The starting design is a 63-residue minibinder of three helices, which lays its second helix against an SRPBCC family protein from Rhodobacterales. Every structure and binding outcome here is computed, and none has been measured.

Target sequence: MPRVFYSAILKAPSDRIWQVLRDFGGLHRWLPGVVQCAVEDGCRGDQVGAVRQLVVRDGGAFREQLVALSDYDLTLAYTILEAPFALTDHLAELRVIPVTEGGGSFVGWSAEFNCPTTSHDKTSRFMVDEVFRPGLTALERGLTT

Starting design: SEMTVEELAEYVEDMAEEDVKENGGDDDDLELLLFFLRMILARYLAEGGSSEDFKNAVKDFLN

Here is the predicted structure of the unmutated complex.
């Protein structure tokens, strides 16, 4: 089962980063390529069990479920319920840790998943290069401008 | 020498099919790869990259 991890130190306070991340229905406001996102069934965007529907530009629709959120630990985890391709056993986590020296914040983004073995490397590289890295870059840009 | 969006889309399909065939993948591998390459194409079109830059990005991704 492949696992990917990407992290960066963002030049923004941890509480501001966390307020963006903890809003599960607000993904389109910070993650590049997401053009629509809403939480189903009137759930709050910080409610464990909430499902978000999102649409990716030219890439289709996903349904994802919030499976854990801790305001104390600044951590959330989610899983993909539906995707326009074969991906199973998906679990992703975002974690924020304040960095006292320098005043920035560590943000880590991980995922584990299963897919066809011949696609493990490409799927892993896509997640880092086209989602996680650009996502954390855009998150920082939105908080510092 | 610049390719149209339709030509780039066909290029993506051809490259994905060729890669899956060479690597012994199935329809699930093809669906994944098509999604990835279409997302990379969408990014290149949004950023205004050249067709040659896009083709090189596809080759790098597939290797």
């Amino acid at each position: 089962m492949p696992r990917v991890f990407y992290s960066a130190i963002l030049k923004a306070p941890s509480d501001r980063i966390w307020q963006v991340l903890r809003d599960f229905g607000g993904l389109h406001r910070w993650l590049p390529g997401v053009v629509q996102c809403a939480v189903e069934d009137g759930c709050r965007g910080d409610q464990v069990g909430a499902v978000r529907q999102l649409v990716v530009r030219d890439g289709g629709a996903f349904r994802e479920q919030l499976v854990a959120l801790s305001d104390y630990d600044l951590t959330l985890a989610y899983t993909i319920l539906e995707a326009p391709f074969a991906l199973t056993d998906h679990l992703a986590e975002l974690r924020v840790i304040p960095v006292t020296e320098g005043g920035g914040s560590f943000v880590g983004w991980s995922a584990e998943f299963n897919c066809p073995t011949t696609s493990h490397d490409k799927t892993s590289r896509f997640m880092v290069d086209e989602v996680f890295r650009p996502g954390l870059t855009a998150l920082e840009r939105g908080l510092t401008t | 020498s610049e390719m149209t969006v339709e030509e780039l889309a066909e290029y993506v399909e051809d490259m994905a099919e060729e890669d899956v065939k060479e690597n012994g993948g199935d329809d699930d591998d093809l669906e994944l790869l098509l999604f990835f390459l279409r997302m990379i194409l969408a990014r290149y079109l949004a950023e205004g990259g050249s067709s040659e830059d896009f083709k090189n990005a596809v080759k790098d991704f597939l290797n």

Along that helix, the binder's L32, F35, F36 and M39 cover a largely hydrophobic patch that includes the target's V56, F62, P84, F85, P116 and F126. At one end, binder D28 rests on target A86, and binder D29 hydrogen-bonds to target T118 and S119. Toward the other, binder R43 forms a salt bridge with target E130. The flanking helices converge on target K122, which pairs with binder D19 and lies against binder F61 and L62. Each mutant carries one or more swaps in the binder and is compared with the baseline, the best design up to that point.

Checked in silico, L34->I/G49->L looks like a downgrade. Neither position 34, in the second helix, nor position 49, in the following loop, keeps steady contact with the target before or after. Elsewhere, binder D28 loses target A86 and binder L32 loses target C115. A branched side chain in the helix or the loss of a flexible glycine might shift the binder, but the two effects cannot be separated. The starting design remains the baseline.

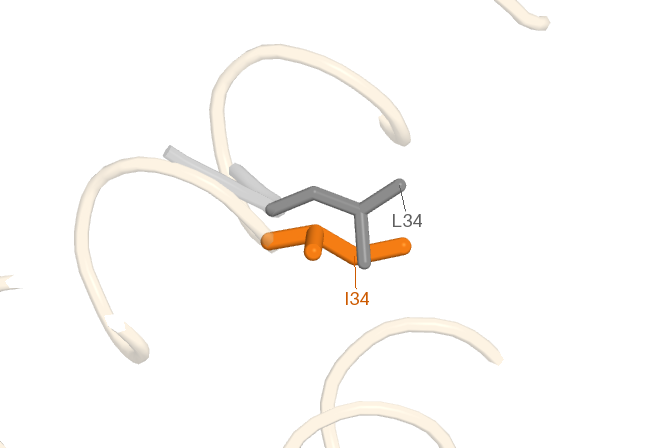
The L34->I swap, with the old side chain gray and the new one orange; target residues, blue in close-ups, are too distant to be drawn here. Each close-up shows one of several predicted models, with close polar atoms joined by dashes; the description keeps to bonds found in a majority of the models.

Binding is evaluated for F36->L, which is predicted to help. Leucine in the middle of the second helix touches target K122, T123 and F126, just as phenylalanine does. Around it, binder L32, I40 and A42 gain contact with target S119, F126 and R57 respectively, while binder F35 loses target F126. The smaller side chain may let the helix settle more comfortably. This mutant becomes the baseline.

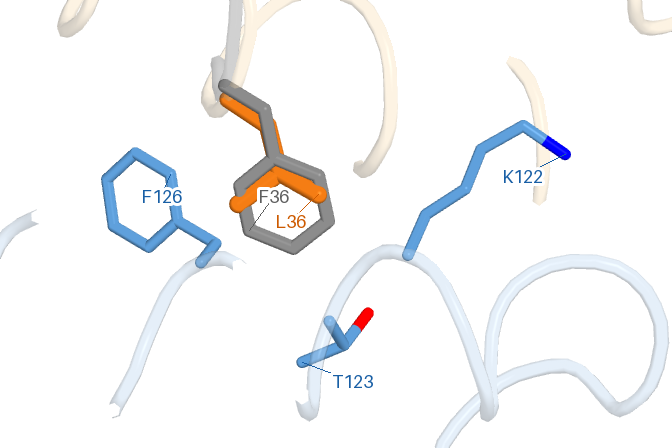
F36->L beside target K122, T123 and F126.

Predicted binding to the target after L32->I: improved, tentatively. Isoleucine keeps target F85, P116 and S119 but gives up C115. Binder L36 also loses target T123, and binder R43 lies less closely against target E130. The branched shape may suit this spot, though the contacts alone do not explain the gain. The swap is carried forward.

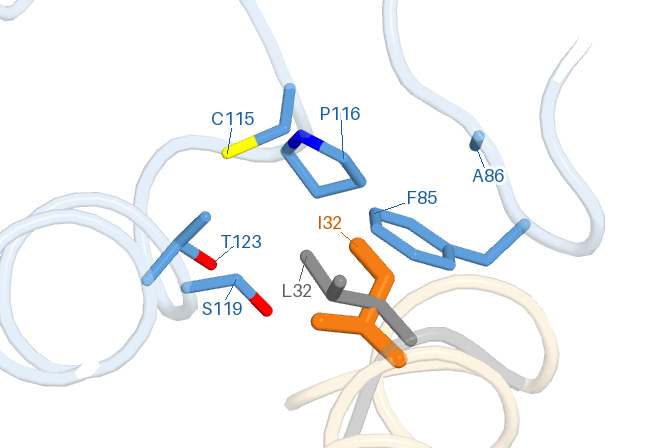
L32->I among target F85, A86, C115, P116, S119 and T123.

Change: I32->E. Expected effect on the binder's hold on the target: much looser. The mutant cannot be placed reliably on the target, so its contacts are unknown. The likely trouble is that a carboxylate, which is costly to remove from water, replaces a hydrocarbon nestled against target F85 and P116. The baseline keeps I32.

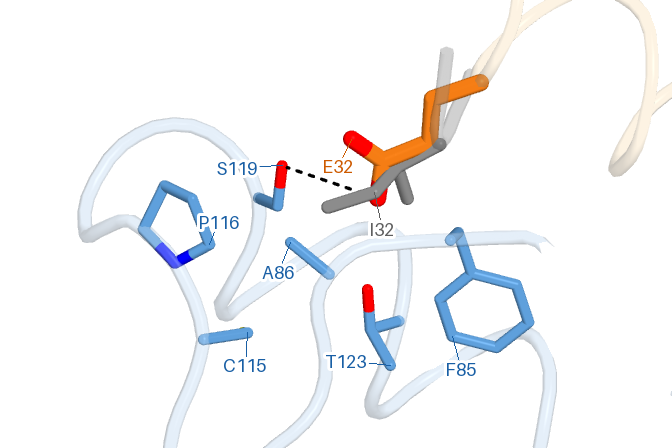
I32->E with target F85, A86, C115, P116, S119 and T123.

The complex formed with the binder bearing F35->M is predicted to be far looser than with the baseline. The phenylalanine ring spans target V56, F62, P84 and F85, whereas methionine reaches only P84 and F85. Binder D28 and D29 also slip off target A86 and P116 respectively, although binder L33 picks up target K122. A flexible chain seems unable to bridge the target's strands and loop as the broad ring does, and F35 stays.

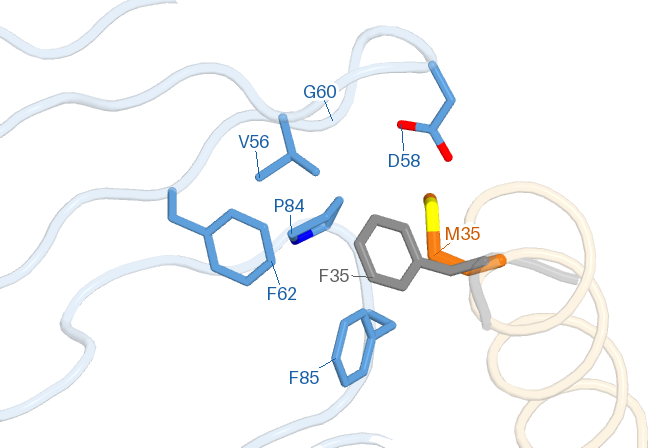
F35->M among target V56, D58, G60, F62, P84 and F85.

In silico, A46->E/G49->K looks like an upgrade. Alanine, late in the second helix, has no lasting contact with the target, but glutamate lies against target R57 and forms a salt bridge with it. Binder position 49 stays off the interface as either glycine or lysine. The new charge pair is the plausible source of the gain, though this mutant does not isolate it. Both swaps enter the baseline.

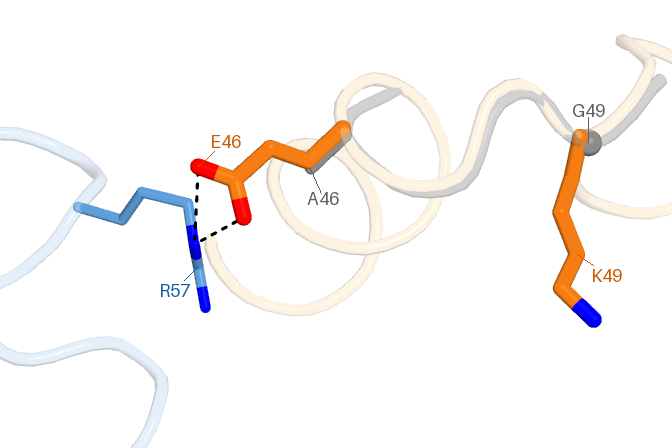
A46->E/G49->K, shown with target R57.

On evaluation, F61->Y is predicted to hurt binding. In the third helix, phenylalanine leans on target K122 and F126 and makes a backbone hydrogen bond to target R125. Tyrosine keeps the K122 and R125 interactions and adds a hydrogen bond to the backbone of K122, but it loses F126. The added bond apparently does not repay the lost contact between aromatic rings. The swap is dropped.

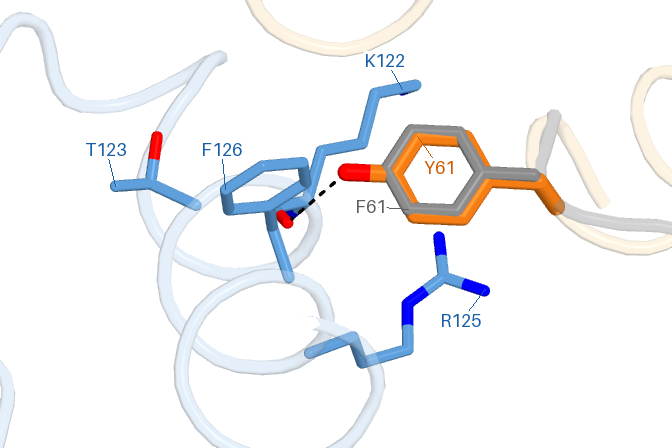
F61->Y beside target K122, T123, R125 and F126.

Modelled binding after E46->D: unchanged, tentatively. Aspartate is one carbon shorter, yet it preserves both the close contact and the salt bridge with target R57. The long, flexible arginine can probably accommodate either acid, which suggests that charge matters more than reach here. The baseline retains E46.

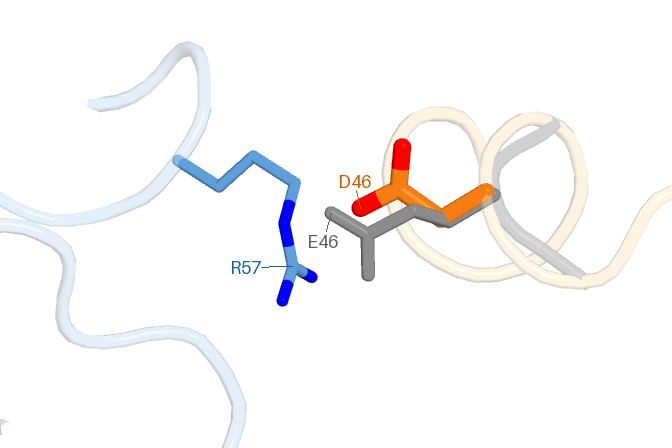
E46->D next to target R57.

Change: L62->I. Computed effect on the binder's hold: neither tighter nor looser. Either isomer, at the end of the third helix, rests against target K122, and binder L33 now touches that lysine too. This contact seems indifferent to where the side chain branches. L62 stays.

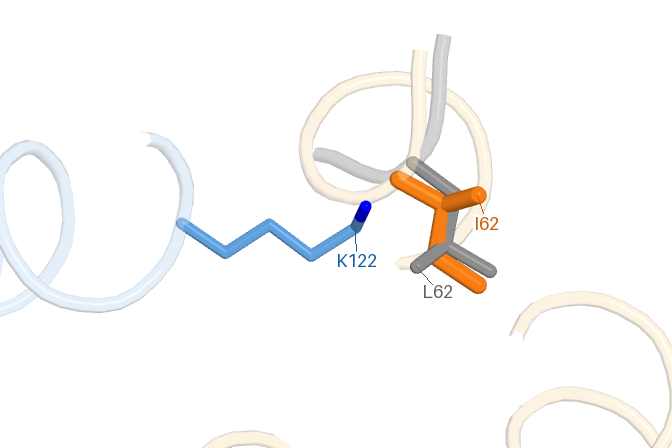
L62->I next to target K122.

With E46->K/N63->S, the modelled complex is likely looser than with the baseline. Lysine still touches target R57, but the salt bridge gives way to neighboring positive charges. At the binder's tail, asparagine and serine alike only graze target R125. The charge reversal is therefore the more probable cause, although the swaps come together. Neither is kept.

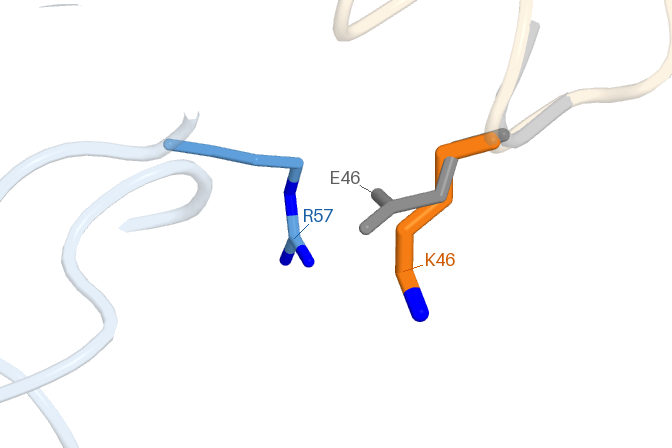
E46->K next to target R57.

An in silico check of D19->I points to a downgrade. Aspartate reaches from the first helix to form a salt bridge with target K122, while isoleucine merely brushes that residue. Other binder side chains already give the lysine hydrophobic company, so the loss probably comes from leaving its charged tip without this partner. D19 is retained.

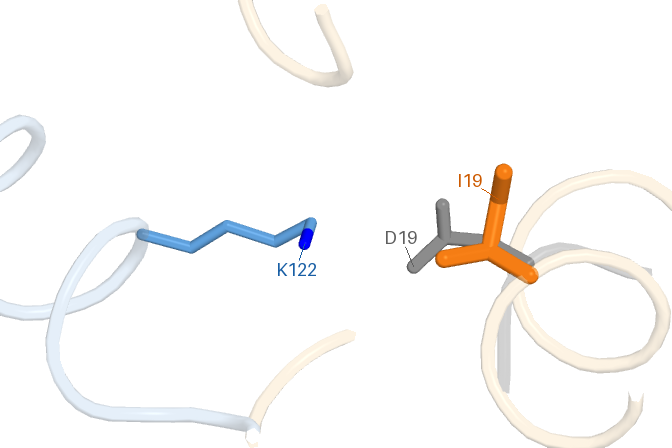
D19->I next to target K122.

Binding is evaluated for E46->R, which is expected to hurt it. Arginine puts a positive charge near target R57 and loses both the salt bridge and the snug contact that glutamate makes. Binder A42 also parts from R57, and binder F35 from target V56. Since this swap comes alone, it strengthens the inference that the position prefers an acid to a base. The baseline stands.

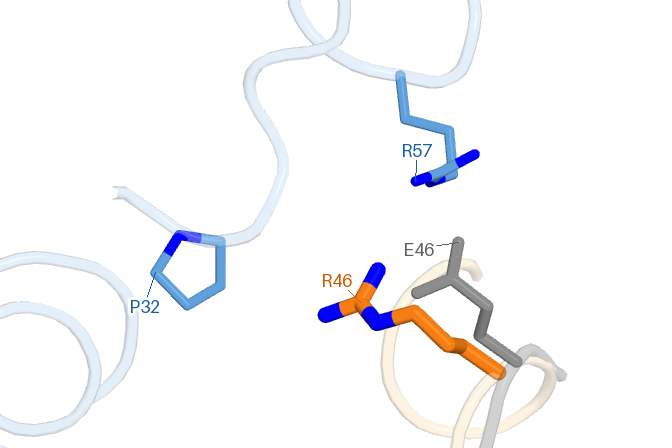
E46->R with target P32 and R57.

Predicted binding after L36->M is, tentatively, unchanged. Methionine keeps leucine's contacts with target K122 and F126 and adds T123. Binder F35 regains target F126, while binder I32 loses target S119. The position appears to accept either aliphatic side chain more readily than the original rigid ring, and extra contact brings no clear benefit. L36 stays.

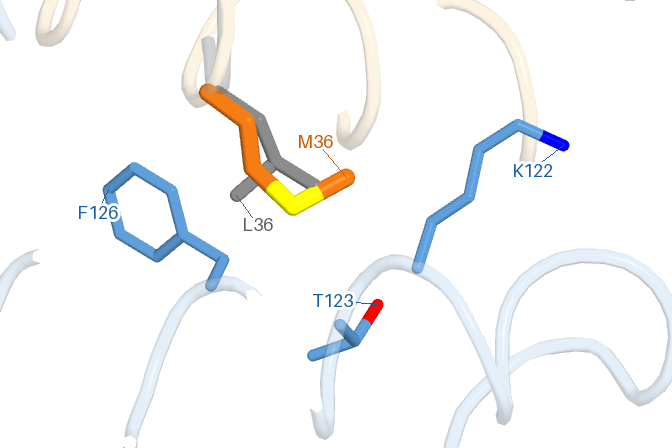
L36->M beside target K122, T123 and F126.

Change: I32->A/F35->T. Predicted effect on the binder's hold: far looser. Alanine retains target F85 but no longer reaches P116 or S119. Threonine touches target G59 and F85, giving up V56, F62 and P84. Binder L36 shifts from target K122 to F85, and binder D28 loses target A86. Shrinking both side chains probably leaves the hydrophobic center underfilled, though the share of each is unknown. Both swaps are discarded.

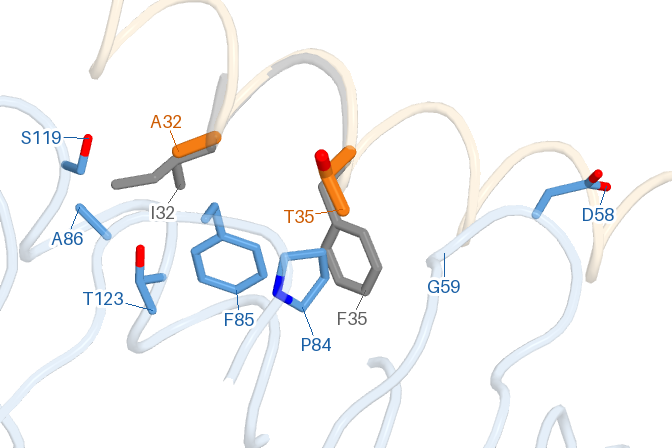
I32->A/F35->T among target D58, G59, P84, F85, A86, S119 and T123.

The complex with the binder bearing D28->N is predicted to be about as tight as with the baseline. Near the start of the second helix, asparagine rests on target A86 just as aspartate does. The two are similar in size, and the negative charge seems unimportant against this uncharged neighbor. The baseline keeps D28.

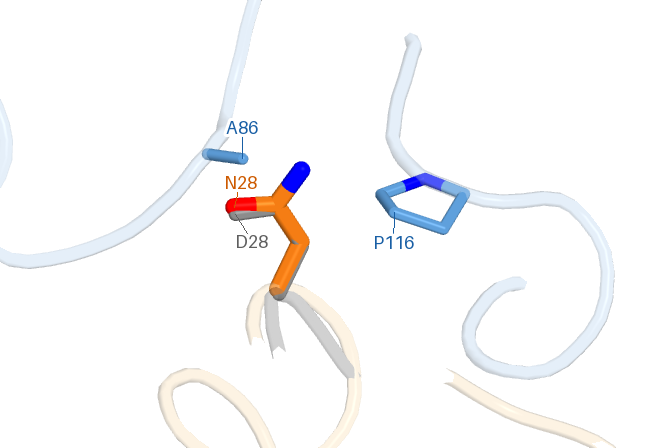
D28->N with target A86 and P116.

Checked in silico, A42->Y looks like a wash. Alanine in the second helix touches target R57, and tyrosine extends that contact to target D58. There is evidently room for a ring, but laying it along a charged loop may offer little hydrophobic reward. A42 stays.

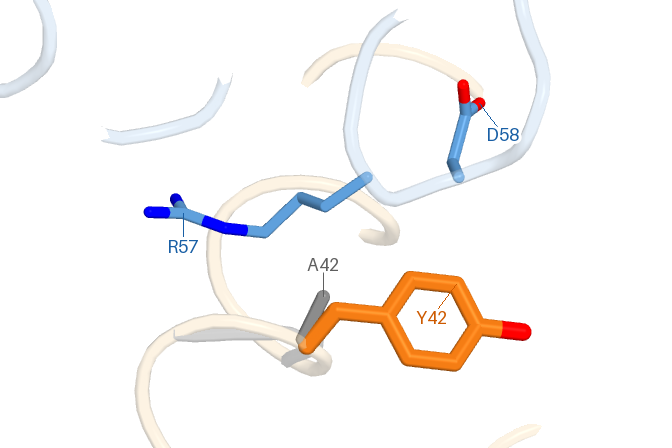
A42->Y beside target R57 and D58.

When binding is computed for D29->S, the swap neither helps nor hurts. Aspartate, early in the second helix, lies against target P116 and hydrogen-bonds to T118 and S119, whereas serine keeps only the bond to T118. That bond may suffice, or these polar contacts may add little because water competes for them. The swap is not carried forward.

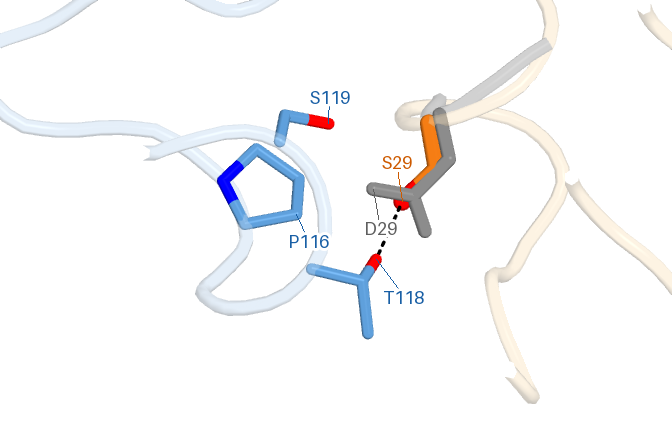
D29->S beside target P116, T118 and S119.

Expected binding after A42->Y/Y44->M: unchanged, tentatively. Tyrosine at binder position 42 again adds target D58 to the contact with R57. Binder position 44, in the same helix, has no stable target contact with either side chain. As the tyrosine swap is also neutral alone, the methionine appears to make little difference, and the baseline stands.

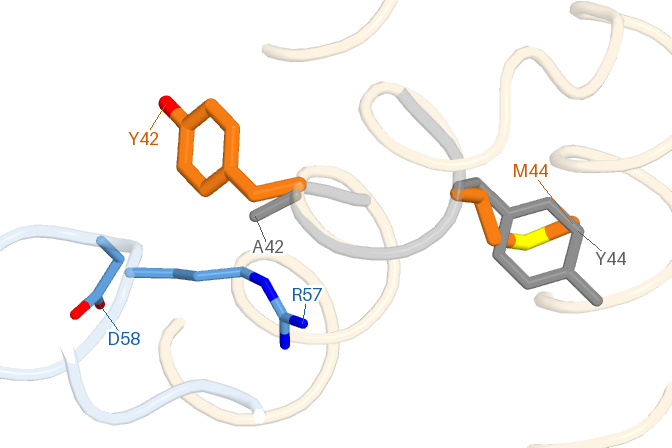
A42->Y/Y44->M, shown with target R57 and D58.

The best design overall carries L32->I/F36->L/A46->E/G49->K. It is predicted to bind far better than the starting design, and its interface is modelled with confidence.

Final design: SEMTVEELAEYVEDMAEEDVKENGGDDDDLEILLFLLRMILARYLEEGKSSEDFKNAVKDFLN

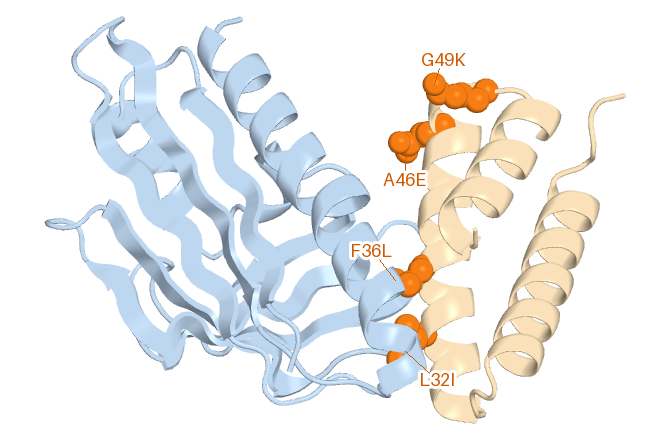
The whole final complex, with the target pale blue, the binder pale orange and the side chains that differ from the start as orange spheres.

The predictions favor a helix whose hydrophobic face fits the target closely, with binder positions 32, 35 and 36 at its center. Position 32 does best with isoleucine against target F85, P116 and S119. Position 35 favors the phenylalanine ring that spans target V56, F62, P84 and F85. Position 36 prefers leucine or methionine to phenylalanine beside target K122 and F126, while position 61 prefers phenylalanine to tyrosine against the same pair. Binder M39 and I40 also cover target F126, and binder R43 bridges to target E130, but these positions are never varied, so their importance is untested.

Around that center, the predictions favor acids facing the target's basic residues: aspartate at binder position 19 for target K122, and glutamate or aspartate at binder position 46 for target R57. Binder positions 28, 29, 42, 44 and 62 tolerate the swaps tried without a clear gain. For predicted binding, avoid a positive charge at position 46, a hydrophobic replacement for the acid at 19 and an added hydroxyl at 61. Above all, avoid putting an acid at 32, giving up the ring at 35, or shrinking those two side chains together.